Substitutions in a minibinder against a Raineyella ABC transporter

The binder covered a surface of a Raineyella ABC transporter made up of a loop bearing serines and an arginine, a largely hydrophobic patch, and a helix with both charged and leucine side chains. The structures described here, and every gain, loss or lack of change, were computed rather than measured.

Target sequence: MVTNEPCVIRARELQLASSRGPVYGPIDLDVPAGRLIGLVSPEGGGRTSLLLTLAGRMRFTAGTLTVLDRPLPRSTAYVQGHSALANFADIDAPDDGLTPRELFRERAGLLVPLWRRIPGWGDRSVQGPLEQVFADRTPPAPDEQIWRLEALDRTLLAISLALLGRPHLLVVDDIDALHHPADQLVTWRALQRLTSPDLTVVASAAARELVPPEVEAIDPHGPLSVPARSADTPLPPATPIEVL

Starting 72-residue minibinder: MKKPENYKKLSYLEYFKLYAKFQRLLRRAIRNGDPKAERELREDFAEVMAKSDKKEFQEVLDNFPYFPYLIR

In the starting design, the binder's first helix laid Tyr12, Leu13, Phe16 and Lys17 across target residues including Val23, Thr48, Leu52, Met58 and Ile91. Its N-terminal loop and third helix met the target loop from Ser18 to Arg20, and its C-terminal end reached target Arg57, Arg107 and Leu111. Each variant was made from the running best, initially this design, and compared with it.

K17F+R31F+K55S+E59I was expected to be a much weaker binder. In the first helix, Phe17 touched target Leu52 and Ile91 but lacked the lysine's hydrogen bond to the Ala89 backbone, while Phe31 left target Gly109. In the third helix, Ser55 only grazed target Ser19, and Ile59 could not hydrogen-bond to it, although binder Glu56 now did. Trading polar bonds for hydrophobic contact may have been the cost.

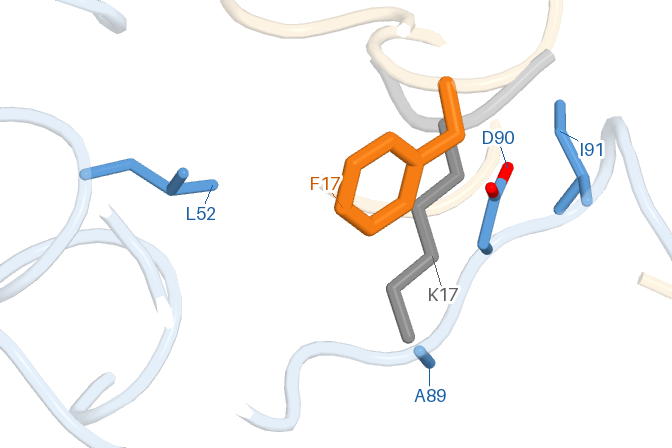
K17F, with the old side chain in gray, the new one in orange, and target Leu52, Ala89, Asp90 and Ile91 in blue. These views use one predicted model apiece and draw its polar contacts as dashes; some don't hold up in repeat predictions, and the text doesn't count them.

L70V+I71R, in the fourth helix, was expected to bind about as well as the starting design and was not kept. Val70 lost the leucine's packing and backbone hydrogen bond with target Arg57. Arg71 left target Ile91 and Arg107 to bond with the Val112 backbone and rest on Pro113, while binder Arg24 gained a bond to the target Ile91 backbone. Gains and losses perhaps cancelled.

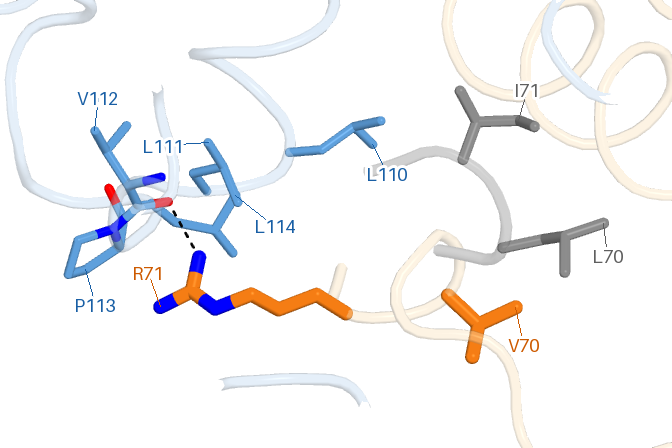
L70V+I71R near target Leu110 to Leu114, with the old binder superposed on the new pose.

With F16W+K17Q+R28K+K55R, a weaker binder was expected. Trp16 kept the phenylalanine's contacts, adding target Ile91 and a hydrogen bond to the Arg57 backbone, and Arg55 stayed on target Ser19. However, Gln17 lost the bond to target Ala89, and Lys28 lost the salt bridge with target Glu106. These losses may have outweighed anything the larger ring offered.

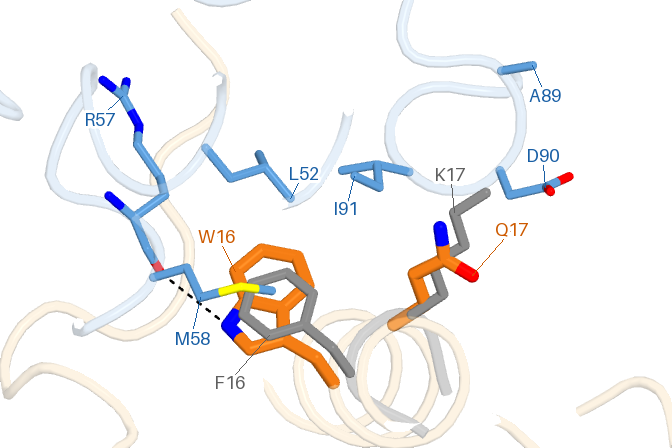
F16W+K17Q with target Leu52, Arg57, Met58, Ala89 and Ile91.

The third-helix pair K55Y+E56D was expected to give a much weaker binder. Lys55 had rested on target Ser19, and Glu56 had bonded to target Ser18 while lying against Arg20. The variant could not be placed reliably on the target, so its contacts could not show whether the bulky tyrosine or the shorter aspartate was responsible.

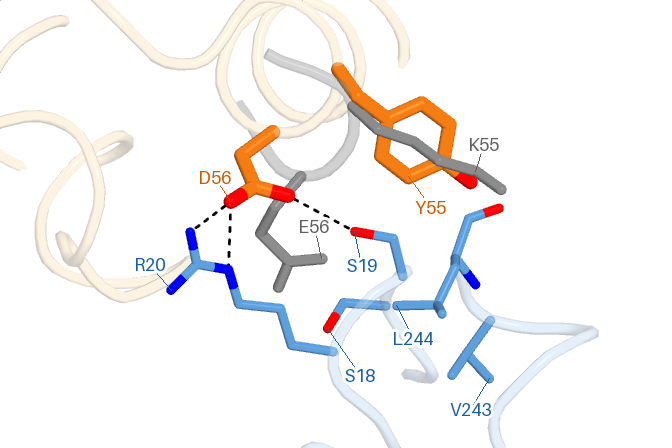
K55Y+E56D with target Ser18, Ser19 and Arg20.

R28K+D53L+E56D+E59S was also expected to be a much weaker binder, and its position on the target was uncertain. Besides altering the partner of target Glu106, it removed the charge with which binder Asp53 paired with target Arg20 and shortened two side chains that had reached target Ser18 and Ser19. A poorer hold on that loop was a plausible cause.

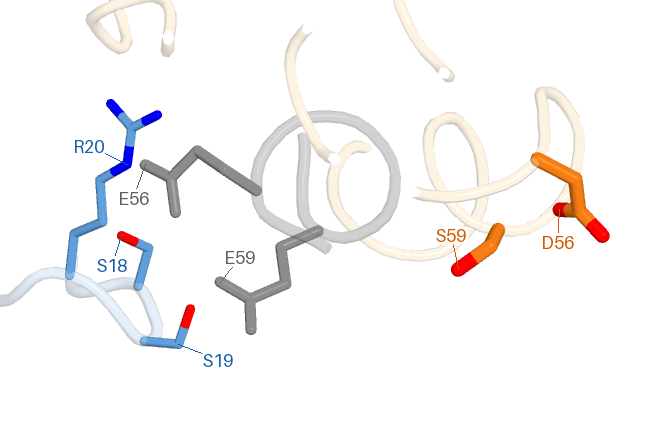
E56D+E59S by target Ser18, Ser19 and Arg20, with the variant superposed on the earlier pose.

F16Y+E56L was expected to be a stronger binder and became the running best. Tyr16 kept its ring on target Leu52, Arg57 and Met58, reached Ile91, and hydrogen-bonded to the Arg57 backbone. Leu56 gave up the bond to target Ser18 but stayed against Arg20, whose aliphatic stem can suit a nonpolar neighbour. Neither substitution was tested alone.

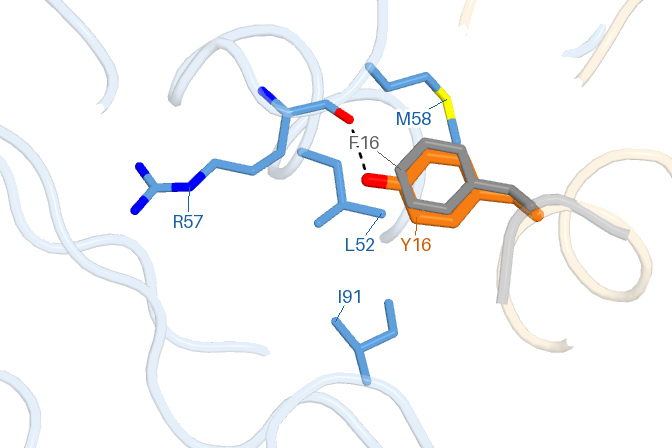
F16Y among target Leu52, Arg57, Met58 and Ile91.

For L10M+R72E, essentially unchanged binding was expected, and the running best stood. Met10, in the N-terminal loop, held target Arg20 through its backbone as the leucine had, a bond that needs no particular side chain. The terminal Arg72 had only brushed target Leu110, so little was probably lost when Glu72 made no lasting contact.

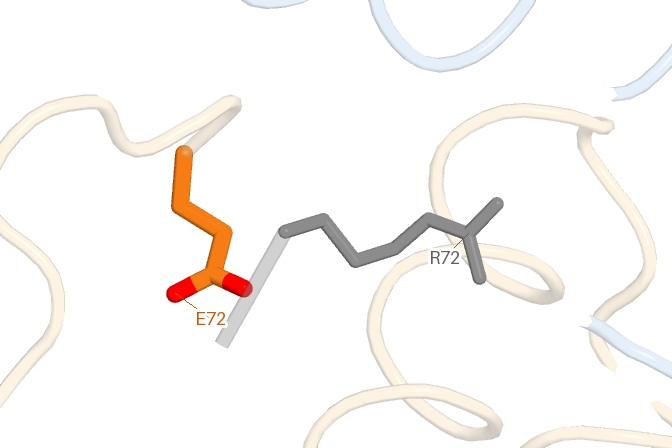
R72E, with the old binder superposed on the new pose and no target residue near enough to draw.

K8N+L10E was expected to make a weaker binder. Both loop positions lost their backbone hydrogen bonds to target Arg20, the binder shifted, and its Lys17 lost the bond to target Ala89. Since methionine had been tolerated at position 10, a hydrophobic side chain there may help to position the loop, although K8N could also have been responsible.

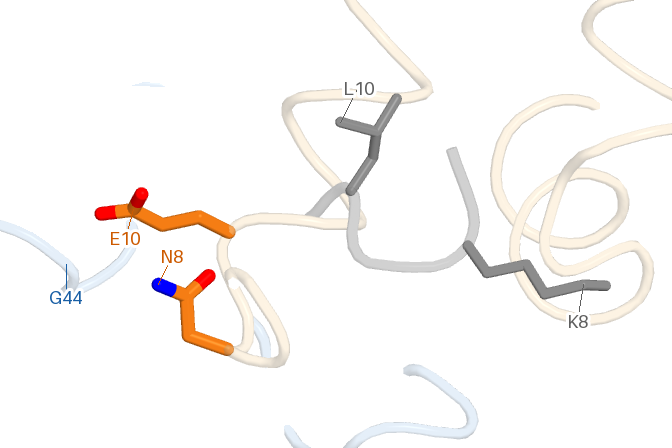
K8N+L10E near target Gly44, with the old binder superposed on the new pose.

From M1K+L13Q+K55L+L56Q, a much weaker binder was expected, and no dependable complex emerged. Binder Met1 had made no steady contact, but Leu13 had lain on target Gly45 and Thr48, Lys55 on target Ser19, and Leu56 on target Arg20. Putting polar amides in place of two packed leucines may have undermined both patches.

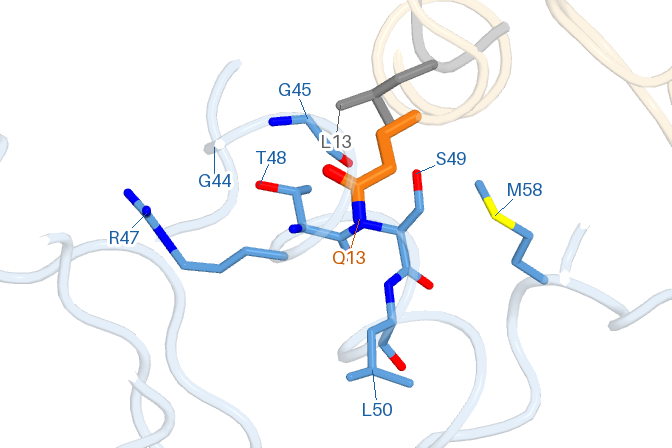
L13Q by target Gly45, Thr48 and Ser49, with the variant superposed on the earlier pose.

S11E+L56E+E59R+N63V was expected to be a much weaker binder, with no well-defined placement. Binder Ser11 had been peripheral, Glu56 restored the starting residue, and Asn63 had shared a backbone hydrogen bond with target Arg59. The binder's new Arg59 replaced a glutamate bonded to target Ser19 and brought positive charge toward target Arg20, a possible source of repulsion.

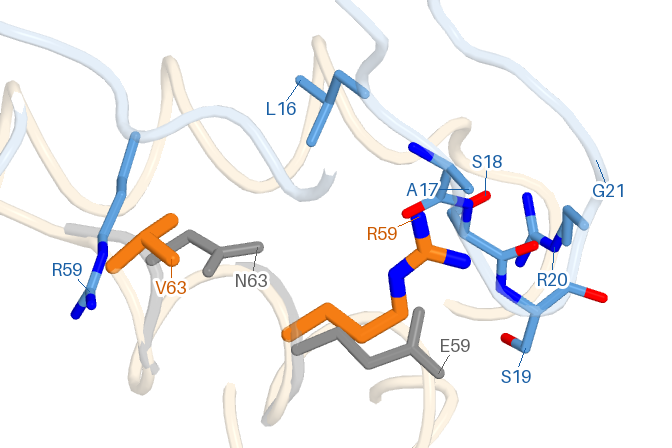
E59R+N63V by target Ser18, Ser19, Arg20 and Arg59, with the variant superposed on the earlier pose.

The variant L13Q+R28S+Y69R+R72E was likewise expected to be a much weaker binder and could not be positioned with confidence. In the running best, Arg28 had paired with target Asp95 and Tyr69 had leaned on target Leu110. Both were replaced, and position 13 again became polar. R72E, earlier part of a neutral pair, seemed the least likely cause.

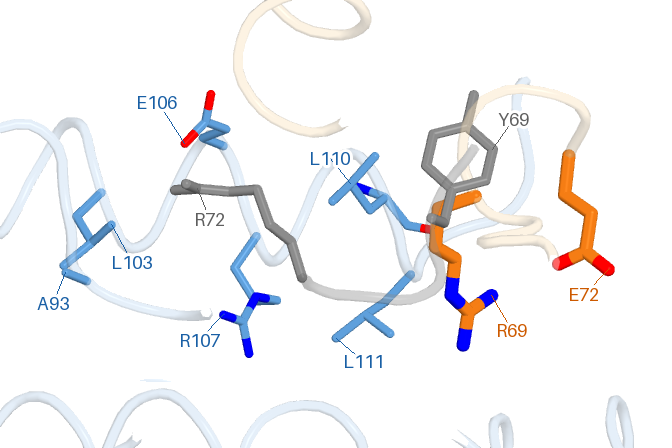
Y69R+R72E by target Glu106, Arg107, Leu110 and Leu111, with the variant superposed on the earlier pose.

With S11N+Y16F+R24K+D62E, the design was expected to be a stronger binder, and it became the running best. The restored Phe16 lost target Arg57 but kept Leu52, Met58 and Ile91. Lys24, also in the first helix, bonded to the backbone of target Ala93 instead of Ile91, while Asn11 and Glu62 made little or no contact. The binder shifted, gaining hydrogen bonds from Asn63 to target Arg59 and from the Tyr69 backbone to target Arg57, and setting Pro68 on target Leu110. The benefit may have come from this reseating as a whole.

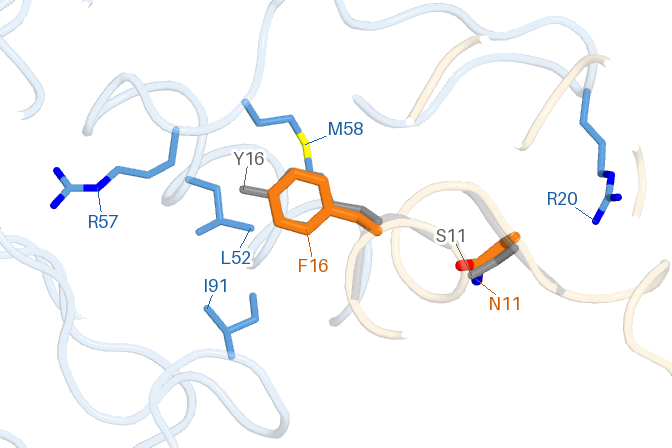
S11N+Y16F with target Arg20, Leu52, Arg57, Met58 and Ile91.

L13K+K24I+L56P+Y69F was expected to be a much weaker binder and yielded no trustworthy pose. It put a charge where Leu13 had met target Gly45 and Thr48, removed the amine available to target Ala93, and placed a helix-disrupting proline in the third helix. Any of these seemed more damaging than removing the hydroxyl of binder Tyr69, whose residue had packed against target Gln80.

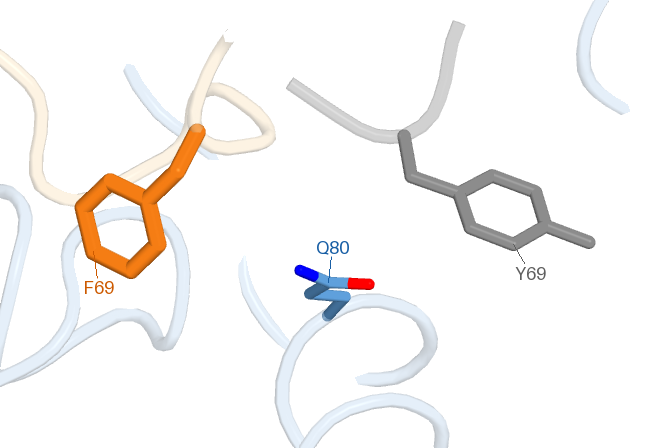
Y69F by target Gln80, with the variant superposed on the earlier pose.

For K9A+R27T, the expectation was a weaker binder. Ala9 kept the loop's backbone bond to target Arg20, and Thr27, in the first helix, lost only a glancing contact with target Leu110, so the local contacts explained little. Elsewhere, binder Arg28 replaced Arg31 as the partner of target Glu106, Pro68 left target Leu110, and Asn63 switched to a backbone bond with target Arg59.

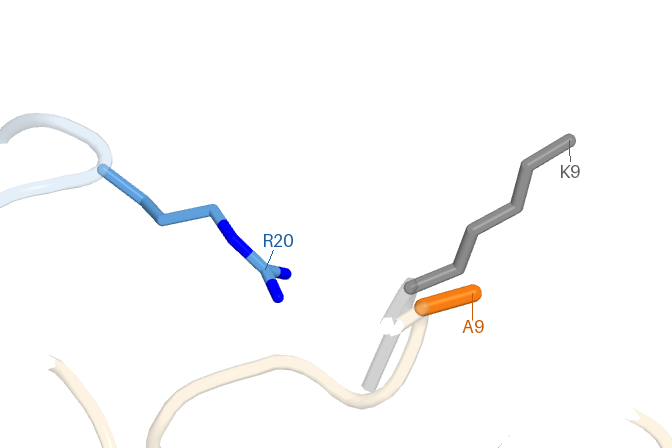
K9A beside target Arg20.

N11S+Y19F+P68Y+I71L was expected to produce a much weaker binder. Positions 11 and 19 had little or no contact before or after. In the fourth helix, Tyr68 and Leu71 both lost target Leu110, and the backbone bond from position 71 to target Arg107 disappeared. The binder moved, and its Tyr69 left target Arg57 and Gln80, suggesting that this segment relied on the shape of the proline, the isoleucine or both.

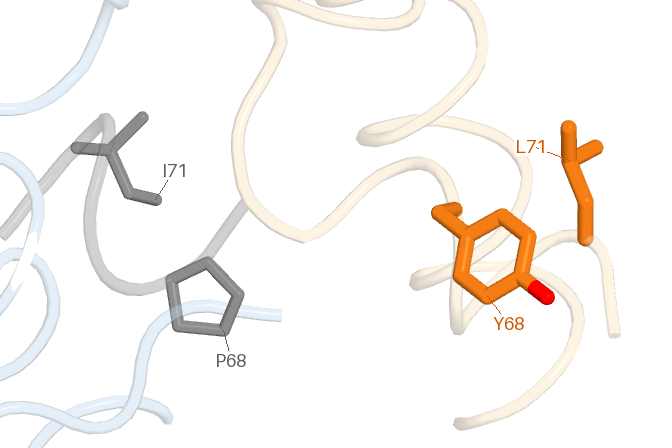
P68Y+I71L, with the old binder superposed on the new pose and no target residue near enough to draw.

A37K+E43R, in the second helix, was expected to be a much weaker binder. Neither position made steady contact with the target before or after, yet binder Asn63, Pro68 and Leu70 lost interactions with target Arg59, Leu110 and Arg57, respectively. Direct contacts did not explain this, though added positive charge might disturb the fold or suit an arginine-rich site poorly.

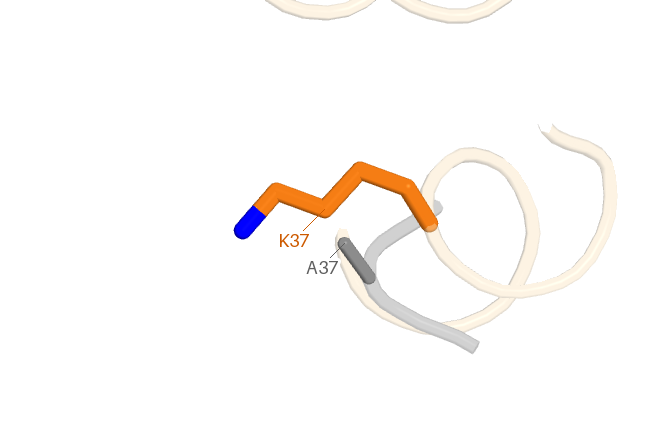
A37K, with no target residue near enough to draw.

N11S+K24T+L56F+R72I was expected to be a weaker binder. Phe56 added contact with target Ser18, and Ile72 spread over target Arg107, Leu110 and Leu111, while Ser11 stayed off the interface. The short Thr24, however, lost the bond to target Ala93, binder Phe16 left target Ile91, and Arg28 exchanged target Asp95 for Glu106. The added hydrophobic contact apparently did not make up for a looser first helix.

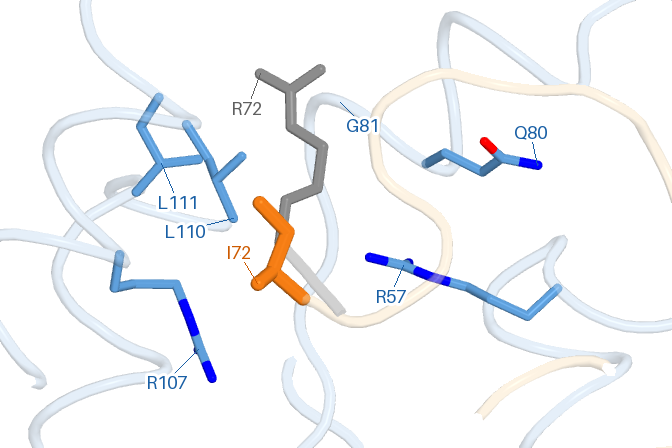
R72I with target Arg57, Arg107, Leu110 and Leu111.

The best design overall came from S11N+Y16F+R24K+D62E and differed from the start by S11N+R24K+E56L+D62E, position 16 having returned to phenylalanine. It was expected to be a much stronger binder than the starting design, and its interface was modelled with confidence.

Final sequence: MKKPENYKKLNYLEYFKLYAKFQKLLRRAIRNGDPKAERELREDFAEVMAKSDKKLFQEVLENFPYFPYLIR

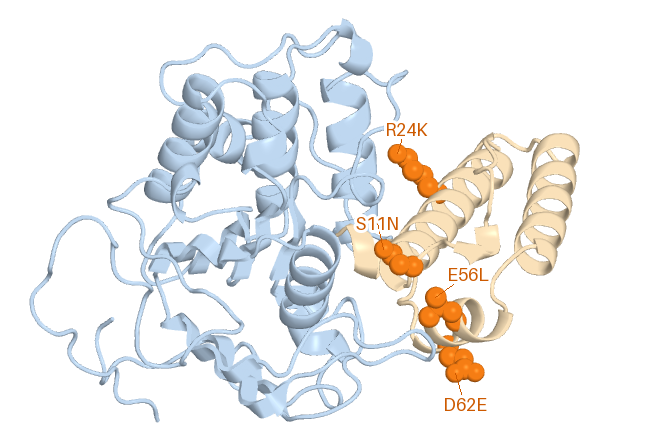
The whole final complex, with the target in pale blue, the binder in pale orange, and the side chains changed by S11N+R24K+E56L+D62E as orange spheres.

Because substitutions always came in groups, the preferences at single positions remained inferences. In the binder's first helix, the predictions favored Tyr12 and Leu13 for packing, and phenylalanine or tyrosine at position 16 against target Leu52, Met58 and Ile91. Beside this hydrophobic face they favored long basic side chains, with Lys17 and Lys24 bonding to the target backbone and Arg28 and Arg31 pairing with target Asp95 and Glu106.

Around target Ser19 and Arg20, the predictions favored backbone bonds from binder positions 8 to 10, a hydrophobic residue at 10, acidic Asp53 and Glu59, and leucine at 56. At the other end they favored keeping binder Asn63 on target Arg59, and binder Pro68 to Ile71 against target Arg57, Arg107 and Leu110. They disfavored variants with a polar residue at 13, aspartate or proline at 56, a replacement for Lys17 or Glu59, a bulky ring at 68, or extra positive charge in the second helix.